Researcher: The target is a DUF2250 domain-containing protein from Ignisphaera, and the site is a mostly helical surface mixing hydrophobic and charged residues.

Target: MVWLSKREVAYLLLLRKVFVDRFNLGEALDILELFGPRRVARKVIKRLVSKGFIRRLGNLDYNIRDLEESLWNLLLDYLSQRLQRNLRSRGIDASVRRDDSGRIVVEVCGDTRILEALFRLNGKLFIVKEVC

Starting minibinder: SLSRFIEFLEELMNNPFFQDVLEEELMQVLFMMAMLLKMAKNAENPEEMRAFIKALKAFMEEDDEDEEEEEQ

Modelled complex:
Amino acid sequence: MVWLSKREVAYLLLLRKVFVDRFNLGEALDILELFGPRRVARKVIKRLVSKGFIRRLGNLDYNIRDLEESLWNLLLDYLSQRLQRNLRSRGIDASVRRDDSGRIVVEVCGDTRILEALFRLNGKLFIVKEVC
Amino acid sequence: SLSRFIEFLEELMNNPFFQDVLEEELMQVLFMMAMLLKMAKNAENPEEMRAFIKALKAFMEEDDEDEEEEEQ
């Protein structure tokens, strides 16, 4: 799971607002320098590239990935990992994964009724299946 | 959509089962990121842009000392 610091979030959103989807590094650093040291801004951009929110296209040329999609992936991956850990800590033999549509699939050996009831309250993003 | 993402976060944070599963601090950061992104998308004039910038600065200052961002 990949988390962002508050400064990484702020710089990502600012770059998105100013440049939309593509920027030159020098121009980005000129803008971000208004919010902190230039060397920090350079490090933050490198971290955002490493974490997959920004993509390097070439020399000094960068692309900002779709942020709404990135937010959904971050949340659902985190939720899947935490849910699997929680169910296993309760002694429930379960596997938690995401399907092709991005939904969270919970495969359980045993009675699924309580889990189905709990997950139904959070919309249609959960699928509970009995597997044995 | 960003509105659907925010609604889903609210549903998770209000569900007693998920409150035990999830780390509240991380969910709050995600919520703030989504709200800030929505604010950015809606900022069309200088007044709205200034409000967005102010919100970003406030959000960063909550984390500055831990990130050593005040070292200038």
């Amino acid at each position: 799971m990949v988390w962002l610091s508050k400064r990484e979030v702020a710089y990502l959103l600012l770059l998105r607002k100013v440049f939309v989807d593509r920027f030159n590094l020098g121009e980005a650093l000129d803008i971000l320098e208004l919010f902190g040291p230039r060397r920090v801004a350079r490090k933050v951009i490198k971290r955002l590239v490493s974490k997959g929110f920004i993509r390097r296209l070439g020399n000094l040329d960068y692309n900002i990935r779709d942020l709404e999609e990135s937010l959904w992936n971050l949340l659902l991956d985190y939720l899947s990992q935490r849910l699997q850990r929680n169910l296993r800590s309760r002694g429930i033999d379960a596997s938690v994964r995401r399907d092709d549509s991005g939904r969270i699939v919970v495969e359980v050996c045993g009675d699924t009724r309580i889990l189905e009831a709990l997950f139904r309250l959070n919309g249609k993003l959960f699928i509970v299946k009995e597997v044995c | 959509s960003l509105s659907r993402f925010i609604e889903f976060l609210e549903e998770l944070m209000n569900n007693p089962f998920f409150q035990d599963v999830l780390e509240e601090e991380l969910m709050q950061v995600l919520f703030m990121m989504a709200m800030l992104l929505k604010m950015a998308k809606n900022a069309e004039n200088p007044e709205e842009m200034r409000a967005f910038i102010k919100a970003l600065k406030a959000f960063m200052e909550e984390d500055d000392e831990d990130e050593e961002e005040e070292e200038q």

Modeller: Every effect here is computed from the interface of a predicted structure, and nothing is measured.

Researcher: What does V21Y+D63Q do? Binder V21 touches target R82 and N86, and D63 touches target K6.

Modeller: It comes out level in the prediction, so the start remains the parent, our running best. Y21 lies against target L79, R82 and L83, while Q63 only grazes K6, perhaps an even trade.

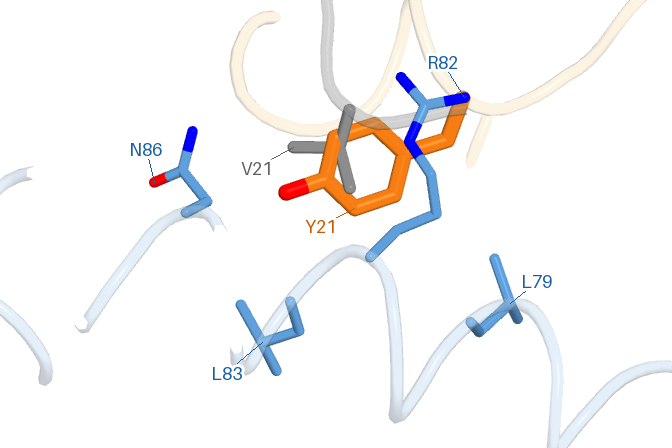
V21Y beside target L79, R82, L83 and N86, with the old side chain gray, the new orange and target residues blue. Dashes in these pictures mark polar contacts in a single prediction; a bond that most other predictions lack is treated as absent in the text.

Researcher: And L9Q+E62Y? L9 rests on target L75, and E62 salt-bridges target K6.

Modeller: That is expected to hurt. Q9 loses its contact and Y62 meets K6 without the charge pairing; either loss could be responsible.

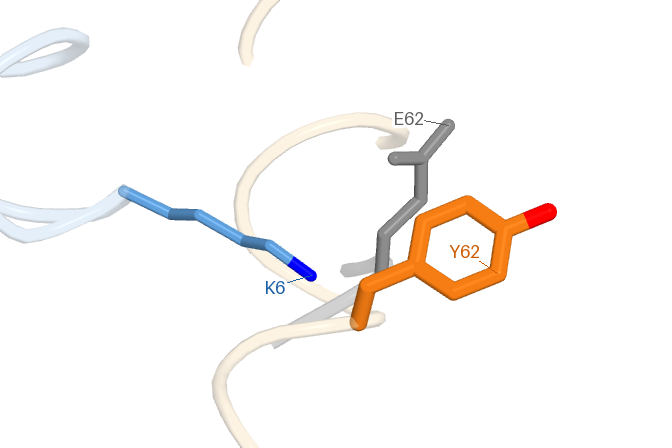
E62Y beside target K6.

Researcher: What about E11Q+F17N+D63N? F17 covers target L83, R90, L118 and F119, while E11 skims target L121 and N122.

Modeller: Little change is predicted. N17 hydrogen-bonds to target L118's backbone, possibly offsetting the lost ring, and N63 still touches target K6.

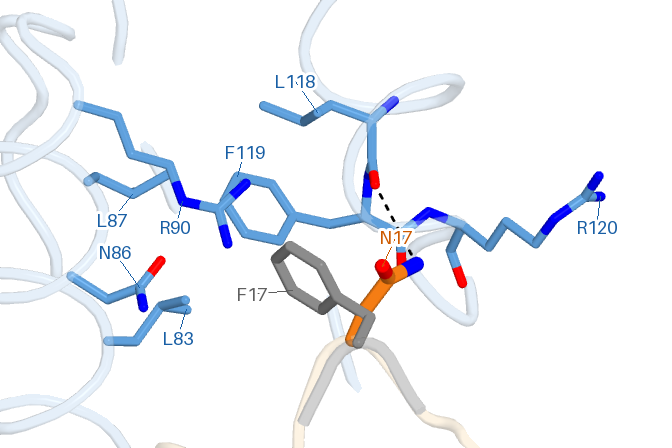
F17N among target L83, R90, L118 and F119.

Researcher: E11H+N15L replaces two residues that brush target L121 and N122. Does it matter?

Modeller: The prediction is a tie. Neither replacement holds a contact, suggesting peripheral positions.

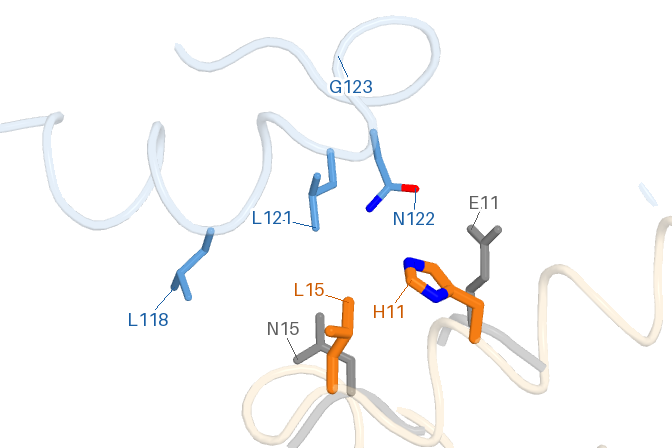
N15L and E11H near target L118, L121 and N122.

Researcher: How about L2F+F17Y+K57Q? L2's backbone bonds to target E68, and K57 touches target F35.

Modeller: It draws level in the prediction. F2 meets target L71, Y17 reaches target I114 and A117 but leaves L83 and F119, and Q57 keeps F35. Contacts seem mostly redistributed.

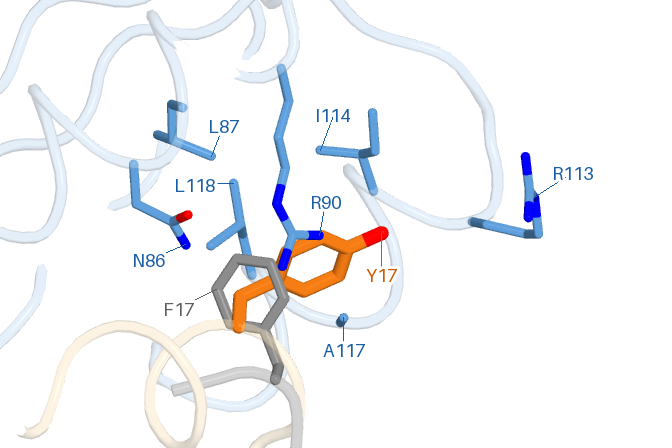
F17Y near target N86, R90, I114, A117 and L118.

Researcher: And R4S+L22E? R4 grazes target W72, and loop residue L22 sits on target Y78 and L79.

Modeller: No real change is expected. S4 still grazes W72 and E22 loses contact, though binder P16 now engages target R90 and L118, which may compensate.

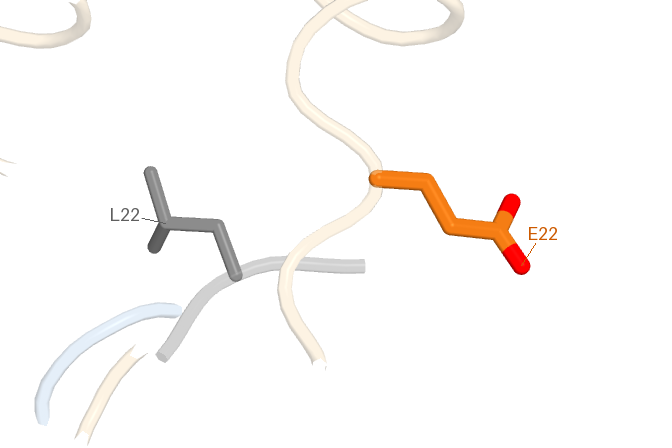
L22E, with the old binder laid onto the new pose.

Researcher: What of L2K+F5L? F5, in the first helix, nestles against target L71, W72 and L75.

Modeller: This is expected to be a weaker binder. K2 loses the bond to target E68, and L5 scarcely reaches W72 and L75. That patch may need a ring, though neither swap is isolated.

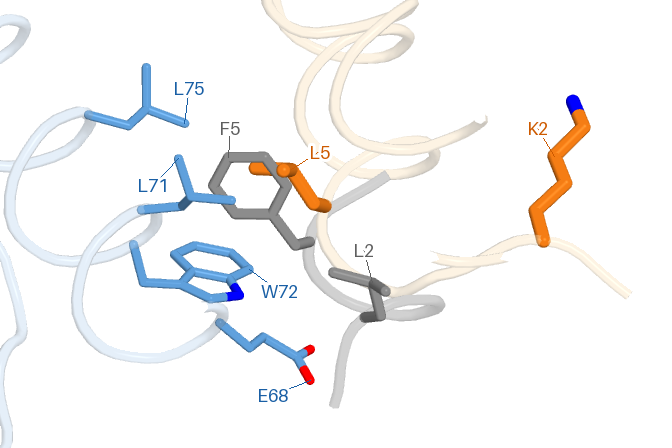
F5L and L2K by target E68, L71, W72 and L75.

Researcher: L2Y+R4W+E69W changes the positions by target E68 and W72, plus an unengaged tail residue. What happens?

Modeller: It falls behind in the prediction. Y2 touches target L67 and E68, W4 target W72, and W69 target V40. Lost contacts with target L75 and K6 elsewhere may outweigh these.

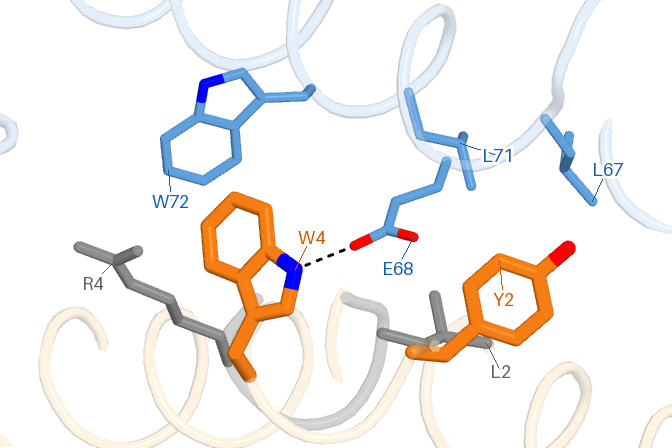
L2Y and R4W near target L67, E68 and W72.

Researcher: And F5Y+A43K? F5 has its hydrophobic patch, and A43's backbone bonds to target K17.

Modeller: The pair is expected to hurt. Y5 bonds to target E68's backbone but leaves L75, while binder K43 lies against K17 and bonds to its backbone. The contacts don't clearly explain the drop.

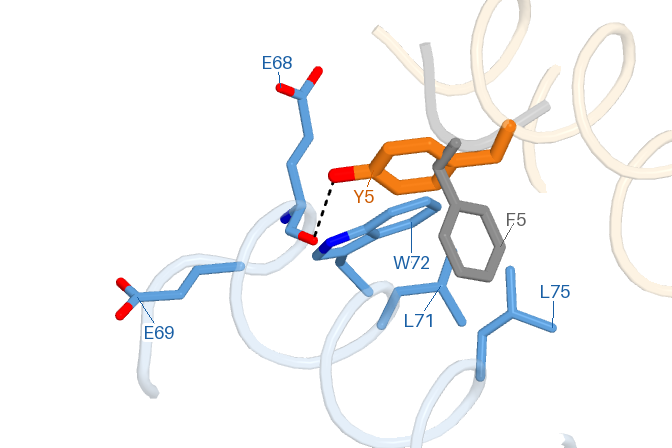
F5Y among target E68, L71, W72 and L75.

Researcher: What about E11H+L56A? L56, in the fourth helix, contacts target A10, L13 and L14.

Modeller: Predicted binding holds about steady. A56 merely brushes A10, and H11 bonds to target L121's backbone. Either that compensates or the leucine's bulk is dispensable.

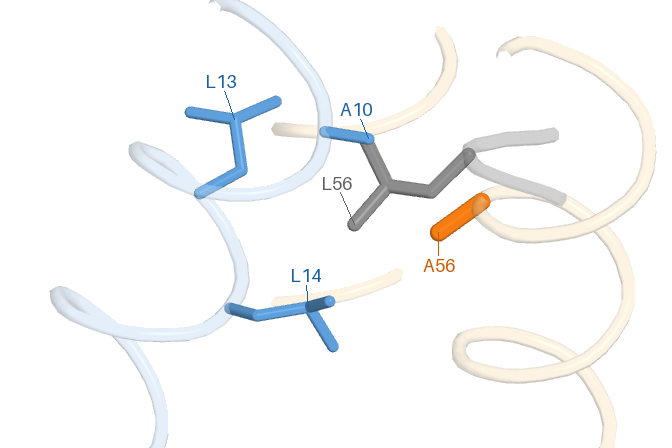
L56A facing target A10, L13 and L14.

Researcher: And A34L+L37F+L56D? In the third helix, A34 skims target L71, and L37 touches target L13 and L67.

Modeller: It comes out far behind in the prediction, with no reliable placement on the target. Burying aspartate's charge in position 56's hydrophobic patch is a plausible cause, as is crowding from the larger residues.

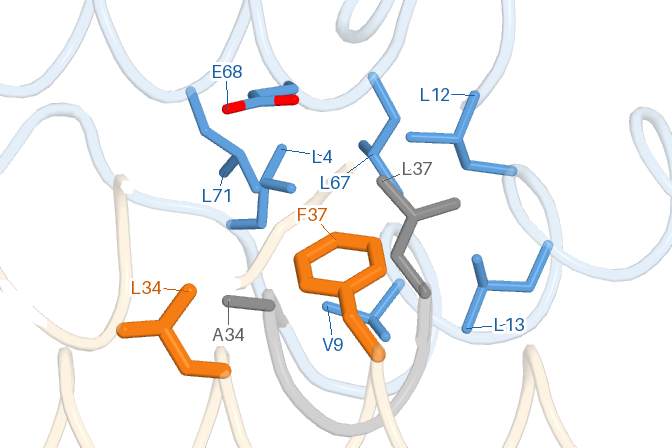
L37F and A34L with target L13, L67 and L71.

Researcher: How does F5Y+M33F+L37Y fare? M33 touches target L4, V9 and L71, one helical turn from binder L37.

Modeller: It is expected to be a stronger binder and becomes the parent. F33 adds target L12 and L13, Y37 hydrogen-bonds to target E68, and Y5 bonds to that residue's backbone. The rings probably fill the hydrophobic surface better, with hydroxyls suiting its polar edge.

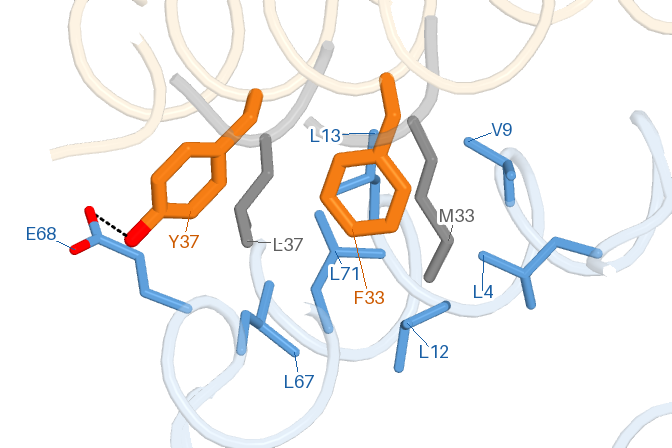
M33F and L37Y against target L4, V9, L12, L13, L67 and E68.

Researcher: From that parent, what about Y5F+N15D+D64E? N15 grazes target L118 and F119, and D64 salt-bridges target R7.

Modeller: The prediction hardly moves, so Y5 stays. F5 regains target L75, D15 pairs with target R120, and E64 keeps its bridge. This suggests the previous gain owes more to positions 33 and 37.

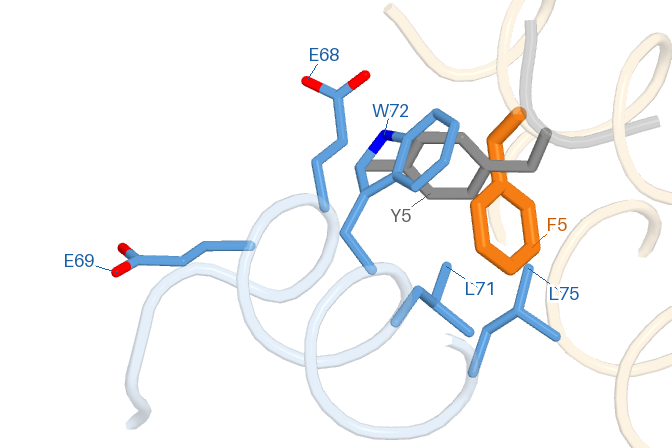
Y5F beside target E68, L71, W72 and L75.

Researcher: And L26K+D63E? L26 rests on target W3 and Y78, and D63 on target K6.

Modeller: This design comes out ahead in the prediction and is the new parent. K26 keeps both aromatic partners, while E63 adds target S5 and bonds to K6's backbone. Glutamate's extra reach may help, though the swaps aren't separated.

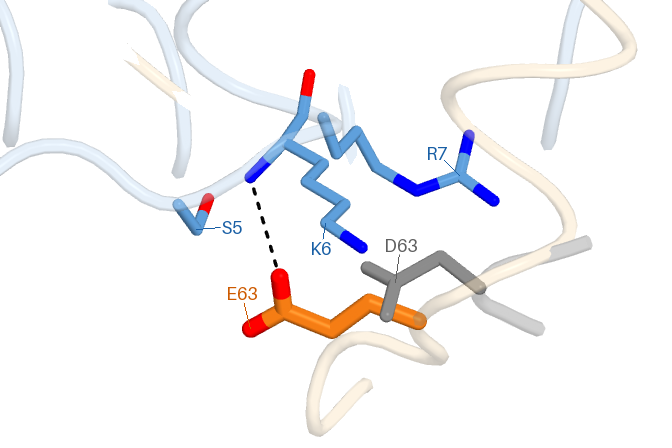
D63E by target S5, K6 and R7.

Researcher: What does F17I+L22T do? F17 now touches target L83, R90 and L118, and L22 touches target Y78, L79 and R82.

Modeller: A much weaker binder is expected. The pose shifts, I17 leaves L118 while meeting target N86 and F119, and T22 disengages. Both positions tolerate polar residues in earlier designs, so the combination or the changed parent may matter.

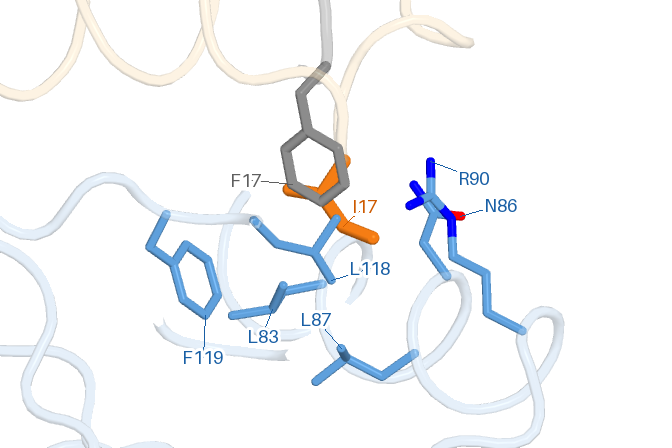
F17I among target L83, N86, R90 and F119.

Researcher: And K26I+F59Y? K26 lies on target W3 and Y78, and F59 on target K6 and V9.

Modeller: These swaps are expected to hurt. Both keep their partners and I26 adds target L75, so local contacts offer no explanation. Binder Y5 does lose target L71 and L75, which may contribute.

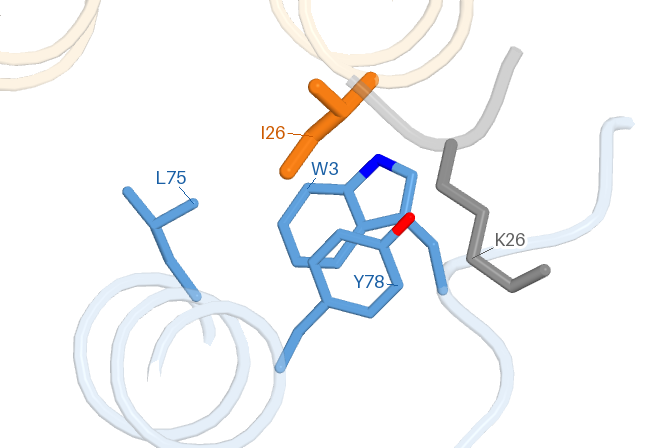
K26I beside target W3, L75 and Y78.

Researcher: What about S1Y+F18M+E71D? S1's backbone bonds to target E68, F18 contacts target L79 and F126, and E71 brushes target K43.

Modeller: It lands far behind in the prediction. Y1 loses the bond, M18 only skims target L79 and L121, and D71 holds no contact. Losing the ring's hydrophobic fit is a likely cause, perhaps with the lost bond.

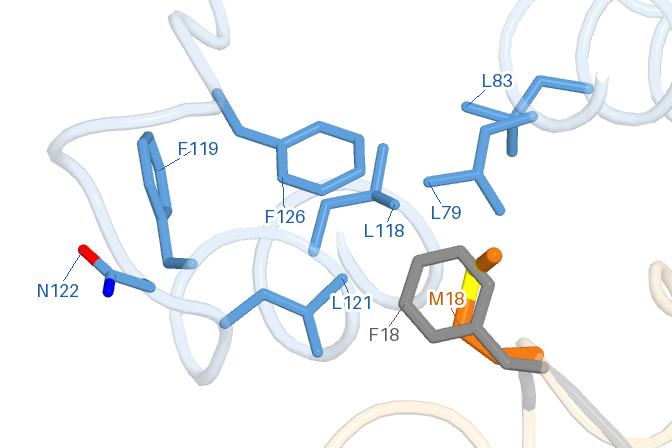
F18M near target L79, L121 and F126.

Researcher: And R4N+E11D+E68Q? These binder residues lightly touch target W72, N122 and K43, respectively.

Modeller: The design is expected to match the parent, which stays. D11's backbone bonds to N122, N4 still grazes W72, and Q68 is free. These fringe contacts apparently matter little.

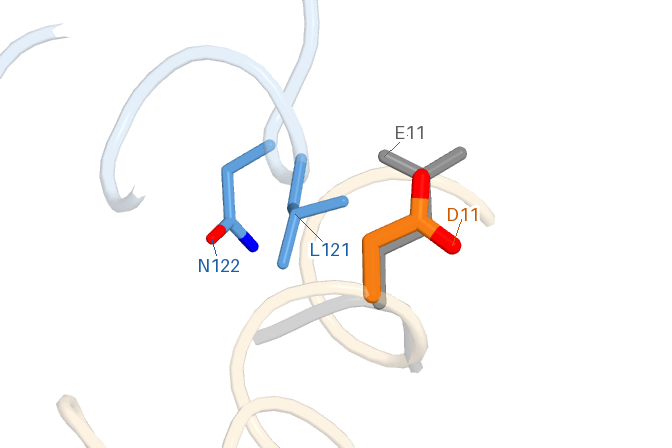
E11D beside target L121 and N122.

Researcher: Which design is best overall?

Modeller: The one carrying F5Y+L26K+M33F+L37Y+D63E, far ahead of the start in the prediction, with a confidently modelled interface: SLSRYIEFLEELMNNPFFQDVLEEEKMQVLFMFAMLYKMAKNAENPEEMRAFIKALKAFMEEEDEDEEEEEQ

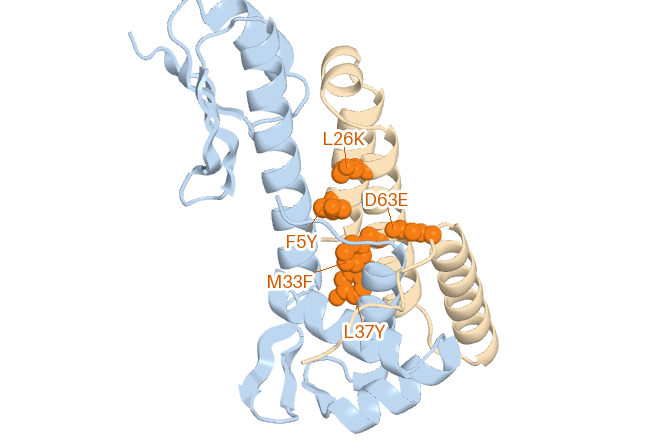
The final complex, with the target pale blue, the binder pale orange and changed side chains as orange spheres.

Researcher: What does this target want from a binder?

Modeller: The predictions favor aromatic rings on its hydrophobic surface: binder F33 and Y37 together around target L13, phenylalanine or tyrosine at 5 against target L71 and W72, and probably F18 against target L79 and F126. They also favor K26, along target W3 and Y78, combined with E63 at target K6. Keeping binder L9 on target L75 and E62's salt bridge looks prudent.

Binder positions 11 and 15 appear permissive. The predictions disfavor designs with aspartate at 56, leucine at 5, methionine at 18, F17I with L22T, or several added rings near the chain ends, although each warning comes from swaps made in combination.